Scientist: The target is the sulfurtransferase TusA: MATVTPDKTLDTSGLNCPLPVLKTKKALEELQPGQILEVISTDPGSKADIPAFCQRTGHELVEMVEEGGKYIYYIRKKG

The starting minibinder is: SRERARRVLEELLRYNREGLEKARRGEDSSREEEALGRLFYEAIDLFGLDGRFDEILDRMLDVVERAEEPAAVTYFAAIDFLIDFAEEAQ

Predicted complex (target, then binder):
Amino acid sequence: MATVTPDKTLDTSGLNCPLPVLKTKKALEELQPGQILEVISTDPGSKADIPAFCQRTGHELVEMVEEGGKYIYYIRKKG
Amino acid sequence: SRERARRVLEELLRYNREGLEKARRGEDSSREEEALGRLFYEAIDLFGLDGRFDEILDRMLDVVERAEEPAAVTYFAAIDFLIDFAEEAQ
């Protein structure tokens, strides 16, 4: 159960690395600093990929939820 | 290590070539896609590409967004940019 309300949702279910990260980068470019992107993935590898992306780009991984075979990330755009 | 970096580059080249050939024939290239996905972040580290991470992602995103080819073919075209950056770093 997430404790934040996202400004935008991006569903990347079924996509292989690095496509989820590419789409996440594009979605964050459309947001304003401080806004939150919800990213949904079915790839267990995203548990490494999404945090690594946030660390490298400076975006904040605010929350991660695992639910029903999905991995849901809440990312705050830096800035 | 130089040996590990050379081996990873060889694997990137091999899986990308084999996967593209399958994708163009309409064959399942999932195995090659998964192998390349596992190598992606290792390559970034081994070839010292952390400082160019955003640039690499931007180049790959351009290919994916402009794609006139099937999704699988486009995937391997995007990986070519990672390979290009890795080759330039050697």

All structures and effects here come from computational prediction, not measurement.

Binder Leu61, on helix 3, rests against target Leu22 and Lys26. Should L61V be considered a predicted gain-of-binding variant?

Colleague: No, it is predicted to lose binding, and the start remains the incumbent. No reliable pose emerges, but valine may be too short to reach those side chains.

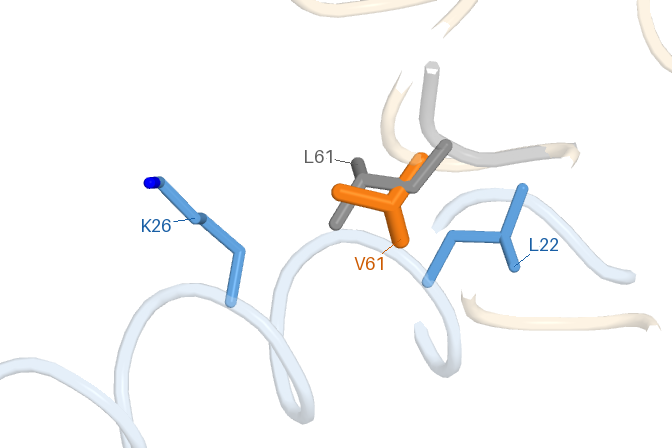
L61V is shown with target Leu22 and Lys26, the old side chain gray, the new one orange and target residues blue. Each close-up shows one of several predicted models, with close polar atoms joined by dashes; some don't hold up in repeat predictions, and the text doesn't count them.

Scientist: Binder Ile44, on helix 2, only grazes target Arg56. Which direction does predicted binding move with I44Q?

Colleague: Sharply downward, leaving the binder's placement uncertain. So light a contact doesn't explain the drop. Perhaps isoleucine supports the binder's own packing in a way polar glutamine cannot.

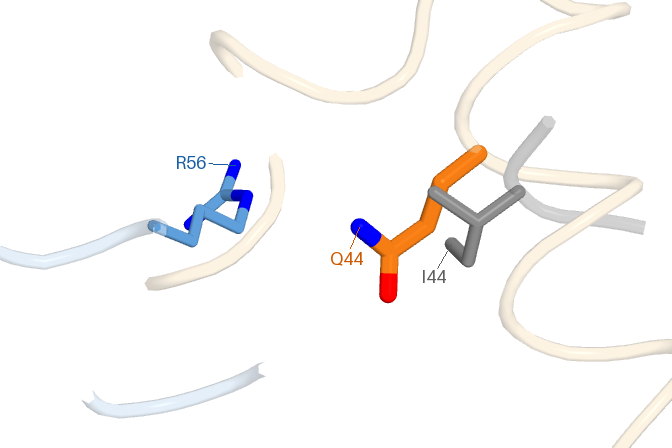
I44Q is shown beside target Arg56.

Scientist: Binder Glu33 hydrogen-bonds to target Asn16, binder Phe53 lies against target Arg56, and binder Leu61 meets target Leu22 and Lys26. Does E33H/F53Q/L61N strengthen predicted binding?

Colleague: No, it gets weaker, and the new contacts cannot be trusted. Making two hydrophobic side chains polar plausibly costs packing, though no single mutation can be blamed.

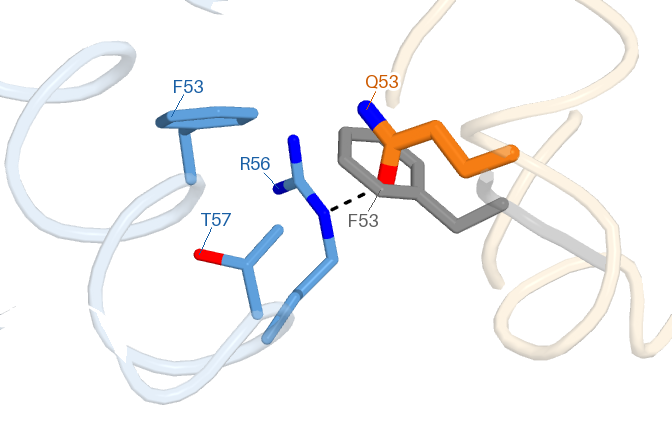
F53Q is shown with target Phe53, Arg56 and Thr57.

Scientist: Binder Gly37 brushes target Cys17, binder Phe53 meets target Arg56, and binder Leu57 nestles among target Leu22, Lys25 and Phe53. Should G37F/F53W/L57I count as a predicted gain?

Colleague: No, it loses a great deal of predicted binding, with no dependable pose. Two larger side chains and a newly beta-branched one may crowd the interface, but their effects are inseparable here.

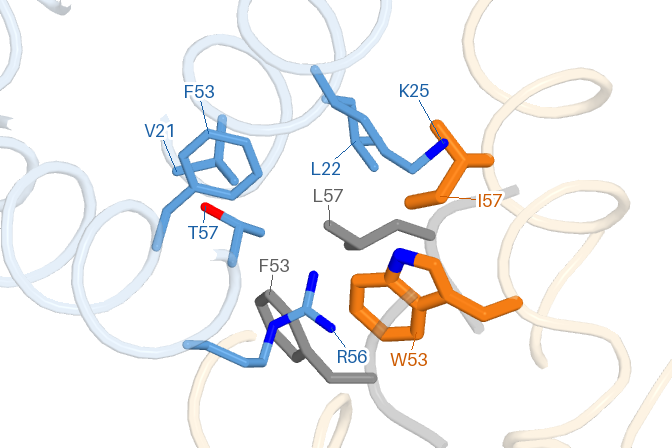
L57I and F53W are shown with target Val21, Leu22, Lys25, Phe53, Arg56 and Thr57.

Scientist: Binder Phe40 covers target Pro18, while binder Asp58 forms a salt bridge with target Lys25 near the like-charged target Glu29. Which way does modelled binding move with F40V/D58W?

Colleague: Steeply downward, and the bound arrangement is unresolved. Losing the ring over the proline and the salt bridge could outweigh any relief of charge repulsion.

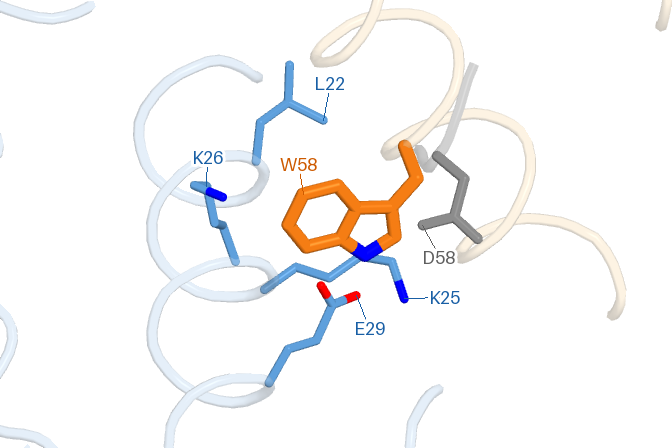
D58W is laid onto the earlier design's pose, with target Leu22, Lys25, Lys26 and Glu29.

Scientist: Binder Asp54, on helix 3, lightly touches target Lys25 and Thr57. Does D54R strengthen predicted binding to TusA?

Colleague: No, it gets weaker. The geometry is uncertain, but a positive charge probably sits poorly near target Lys25.

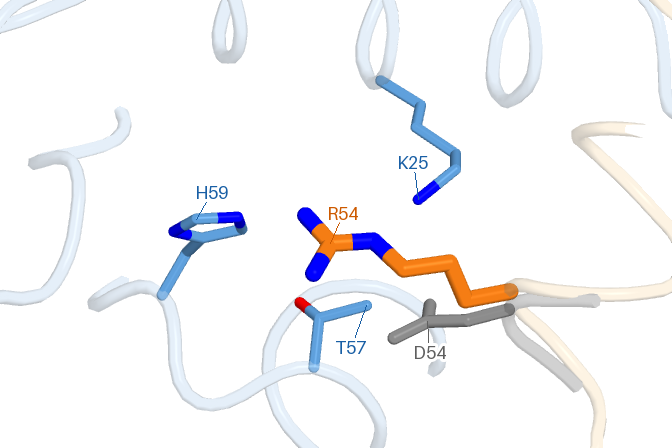
D54R is laid onto the earlier design's pose, with target Lys25, Thr57 and His59.

Scientist: Binder Tyr41 lies against target Asp49 and Arg56, and binder Asp50, in a loop, pairs with that arginine. Binder Tyr75 hydrogen-bonds to the backbone of target Cys17 and covers Cys17, Pro18 and Leu19. Is Y41I/D50N/Y75W a predicted gain-of-binding variant?

Colleague: No, it is expected to lose binding, and no clear pose forms. An aromatic ring, a negative charge and a hydrogen-bonding hydroxyl go together, and any could matter.

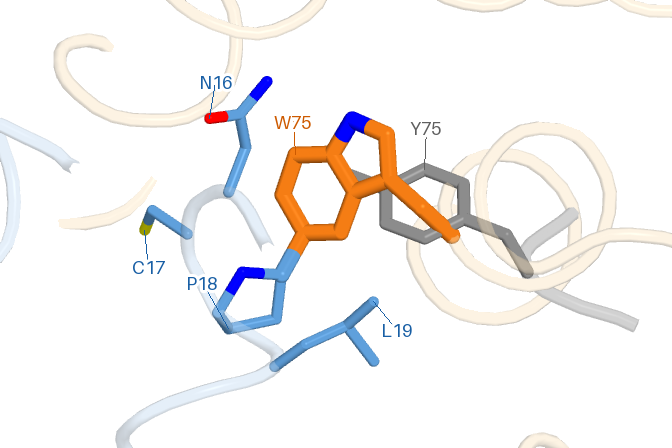
Y75W is shown with target Asn16, Cys17, Pro18 and Leu19.

Scientist: Back at binder Ile44, with its faint contact to target Arg56, where does predicted binding go with I44W?

Colleague: Far downward, without a credible placement. Since glutamine and tryptophan both fare badly, I infer a need for a moderately sized hydrophobic residue, although the target contacts don't show why.

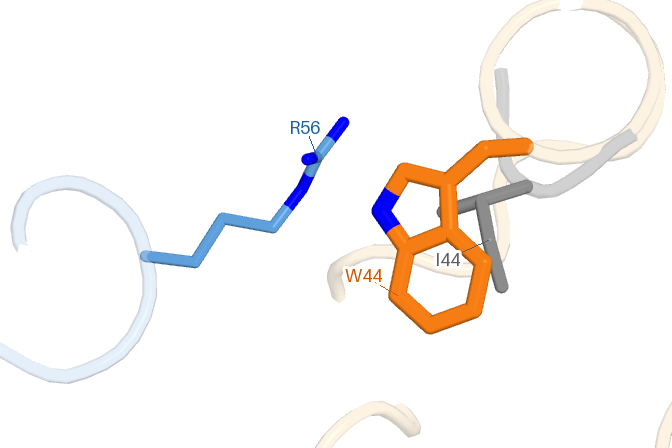
I44W is laid onto the earlier design's pose, beside target Arg56.

Scientist: Binder Glu33 hydrogen-bonds to target Asn16, and binder Tyr41 leans on target Asp49 and Arg56. Does E33I/Y41F strengthen modelled binding?

Colleague: Yes, greatly, and this design becomes the incumbent. Binder Ile33 rests on target Asn16, while binder Phe41 keeps the tyrosine's partners and adds target Val21 and Ala52. Without its hydroxyl, the ring may settle better into that nonpolar patch, but either mutation could drive the gain.

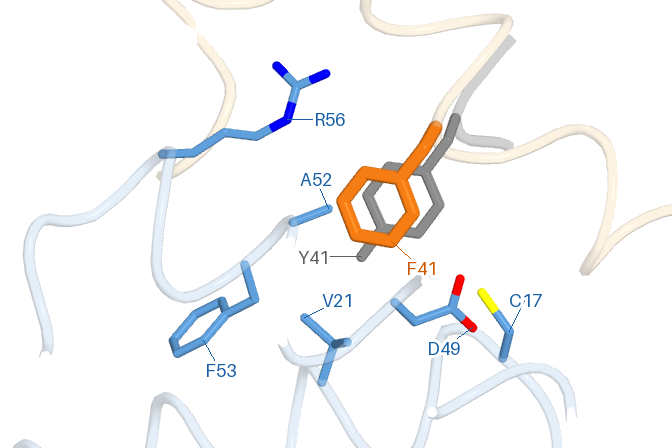
Y41F is shown with target Cys17, Val21, Asp49, Ala52, Phe53 and Arg56.

Scientist: Binder Glu21, on helix 1, has no lasting contact with the target. Should E21R be considered a predicted gain?

Colleague: No, it is predicted to be neutral and isn't kept. Arginine makes no consistent contact either, which probably explains why reversing the charge matters little.

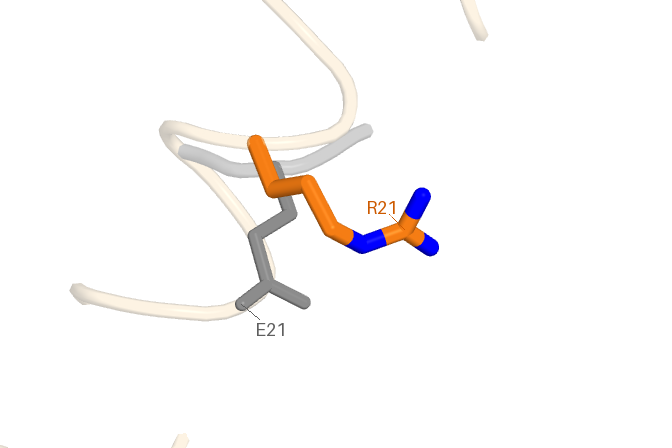
E21R is shown with no target residue close enough to draw.

Scientist: Binder Met60, on helix 3, spans target Pro18 and Leu22. Which direction does computed binding move with M60S?

Colleague: Downward, by a lot. Serine still meets target Leu22 but loses Pro18, likely leaving a gap where the long nonpolar side chain lay.

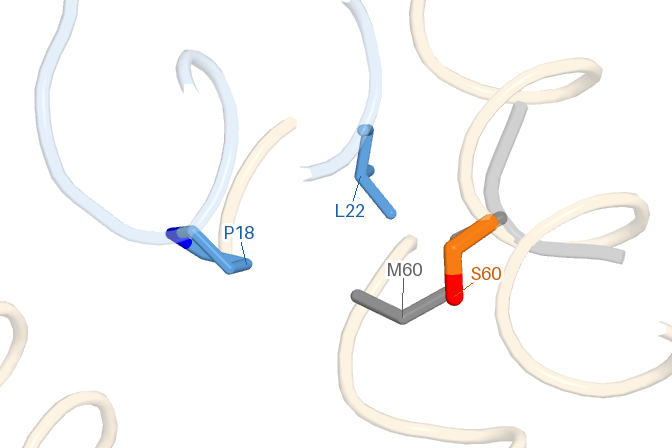
M60S is shown with target Pro18 and Leu22.

Scientist: Binder Phe81, on helix 4, doesn't consistently touch the target. Does F81V strengthen predicted binding?

Colleague: Yes, it does, so F81V joins E33I/Y41F in the incumbent. Valine has no regular target partner either, so contacts don't explain the gain. An adjustment within the binder's fold is one possibility.

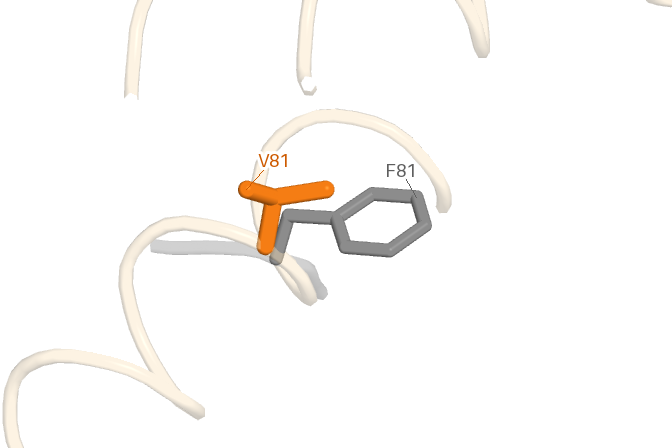
F81V is shown with no target residue near enough to draw.

Scientist: Binder Glu65, on helix 3, lies along target Lys26 and forms a salt bridge with it. Should E65D count as a predicted gain-of-binding variant?

Colleague: No, the predicted effect is neutral, and the incumbent keeps glutamate. Aspartate gives up the packing but retains the salt bridge, suggesting that length is not critical.

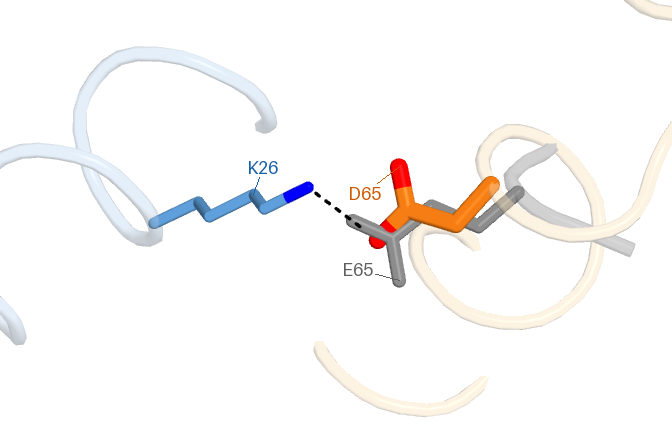
E65D is shown beside target Lys26.

Scientist: Binder Phe53 now sits against target Phe53, Arg56 and Thr57, binder Asp54 against target Lys25, and binder Glu65 pairs with target Lys26. Which way does predicted binding move with F53M/D54T/E65G?

Colleague: Strongly downward. Methionine keeps only target Arg56, threonine still meets Lys25, and glycine scarcely reaches Lys26. Binder Met60 loses target Pro18, binder Pro70 picks up target Leu19, and binder Arg66 comes near the like-charged target Lys26. Lost aromatic packing, poorer charge pairing and a helix loosened by glycine could all contribute.

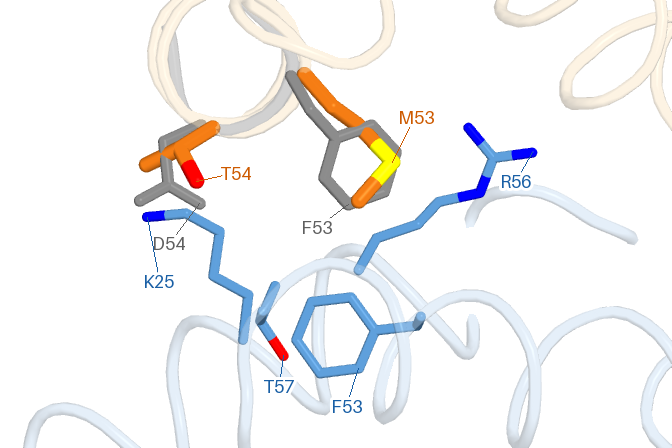
F53M and D54T are shown with target Lys25, Phe53, Arg56 and Thr57.

Scientist: On binder helix 2, Gly37 skims target Cys17, while binder Glu42 and Leu46 lack stable target contacts. Does G37S/E42P/L46A strengthen modelled binding?

Colleague: Yes, it strengthens it, and all three mutations enter the incumbent. Binder Ser37 fits against target Asn16 and Cys17, the proline and alanine gain no steady partners, and binder Leu57 loses a contact with target Val21. Serine may fill a small gap, but the others could reshape the helix, especially proline, so the credit stays unassigned.

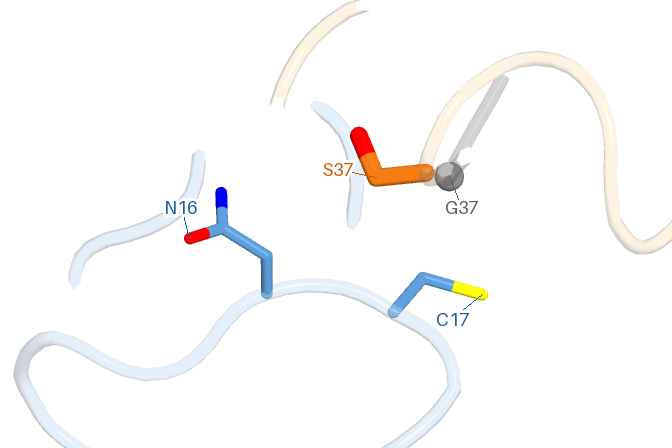
G37S is shown with target Asn16 and Cys17.

Scientist: Binder Met60 covers target Pro18 and Leu22, and binder Tyr75 lies across target Cys17 to Leu19, hydrogen-bonding to the backbone. Should M60T/Y75D be considered a predicted gain?

Colleague: No, it loses heavily in predicted binding. Threonine meets target Leu19 instead, and aspartate touches and hydrogen-bonds to target Asn16. Binder Asp54 also loses its packing with target Lys25, as do binder Leu61 and Glu65 with target Lys26. The new hydrogen bond apparently cannot replace broad coverage of the target's loop.

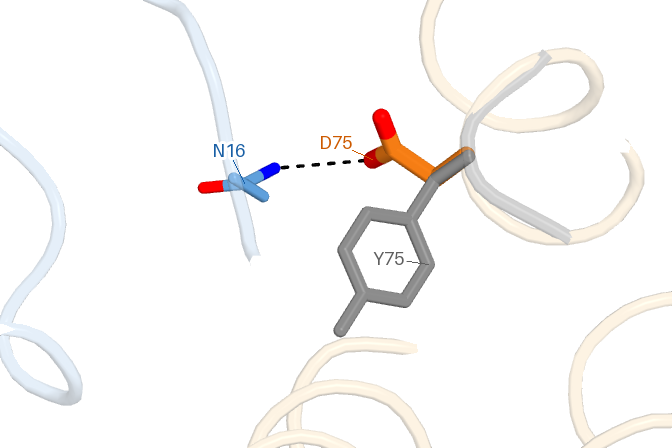
Y75D is shown beside target Asn16, with the old binder laid onto the new pose.

Scientist: Binder Ala86, on helix 4, has no persistent target contact. Where does predicted binding move with A86L?

Colleague: Nowhere; it stays about flat, and the incumbent stands. Leucine finds no steady partner either. Binder Phe41 loses its contact with target Phe53, seemingly at little cost.

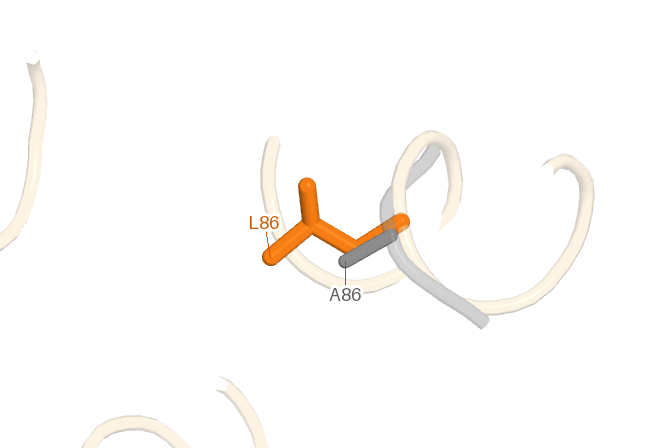
A86L is shown with no target residue within drawing range.

Scientist: Binder Leu61 still rests on target Leu22 and Lys26. Does L61F strengthen computed binding?

Colleague: No, it stays about the same, so leucine remains. Phenylalanine keeps both partners, while binder Glu65 loses its packing and salt bridge with target Lys26. Taken with L61V, this suggests the position needs hydrophobic reach but gains nothing overall from extra bulk.

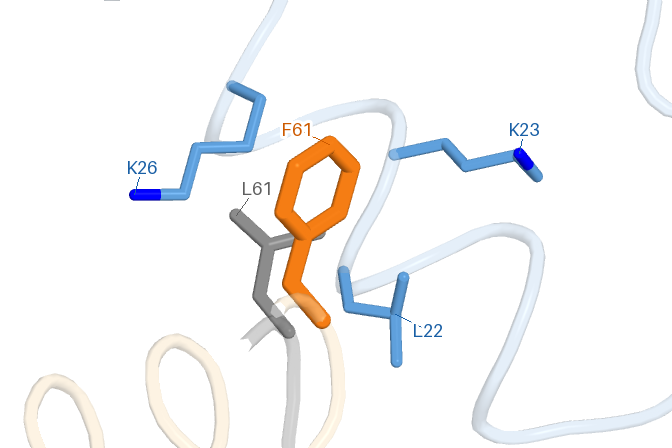
L61F is shown with target Leu22, Lys23 and Lys26.

Scientist: Binder Ile33 touches target Asn16, binder Asp50 forms a salt bridge with target Arg56, and binder Tyr75 has its backbone hydrogen bond and packing along target Cys17 to Leu19. Is I33R/D50H/Y75F a predicted gain-of-binding variant?

Colleague: No, the predicted loss is large. The new arginine has no stable contact, histidine touches target Arg56 without a salt bridge, and phenylalanine keeps target Pro18 and Leu19 but loses Cys17, hydrogen bond included. The missing polar interactions probably matter, though no mutation is isolated.

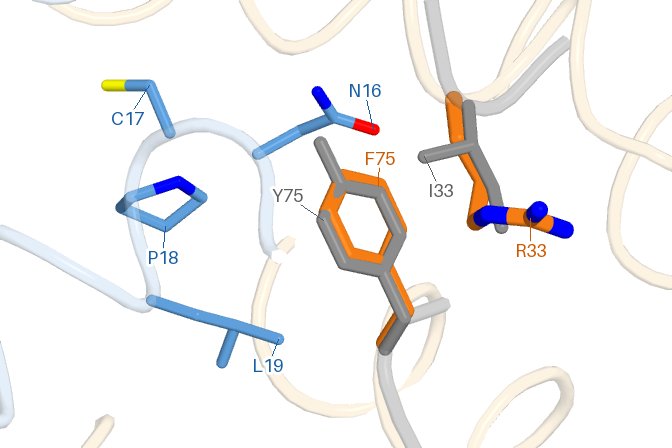
Y75F and I33R are shown with target Asn16, Cys17, Pro18 and Leu19.

Scientist: Which design comes out best overall?

Colleague: The one carrying E33I/G37S/Y41F/E42P/L46A/F81V, which is predicted to bind far better than the start, with a confidently modelled interface: SRERARRVLEELLRYNREGLEKARRGEDSSREIEALSRLFFPAIDAFGLDGRFDEILDRMLDVVERAEEPAAVTYFAAIDVLIDFAEEAQ

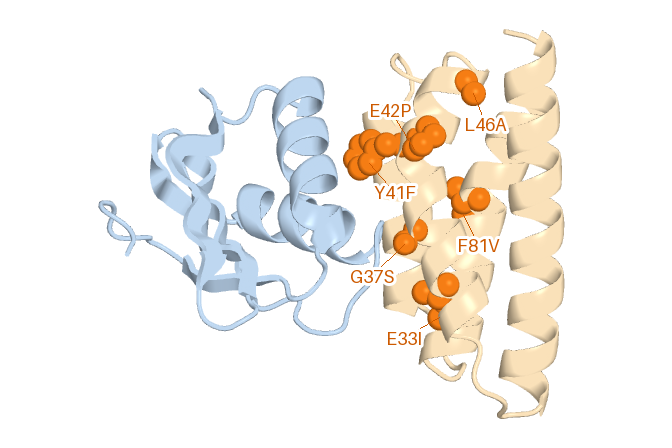
The whole final complex is shown with the target pale blue, the binder pale orange and side chains that differ from the start as orange spheres.

Scientist: What does this target want from a binder?

Colleague: The predictions favor close coverage of the target's Asn16 to Leu19 loop. The binder supplies a long nonpolar Met60, an aromatic Phe40 and a Tyr75 able to hydrogen-bond to the backbone, with Ile33 and a small Ser37 alongside. Against the target's helices, they favor aromatic binder Phe41 and Phe53, hydrophobic Leu57, and leucine or phenylalanine at 61. Acidic residues suit the target's positive side chains: binder Asp45 and Asp50 pair with target Arg56, binder Asp58 with target Lys25, and either acid at binder position 65 with target Lys26. Binder Arg38, in turn, pairs with target Asp43. Many of these preferences rest on grouped mutations or modelled contacts alone.

The predictions argue against shrinking binder Met60 or Leu61, putting arginine at binder position 54, or making binder Ile44 polar or bulky. They also favor valine over phenylalanine at binder position 81, so residues with little or no target contact deserve care too.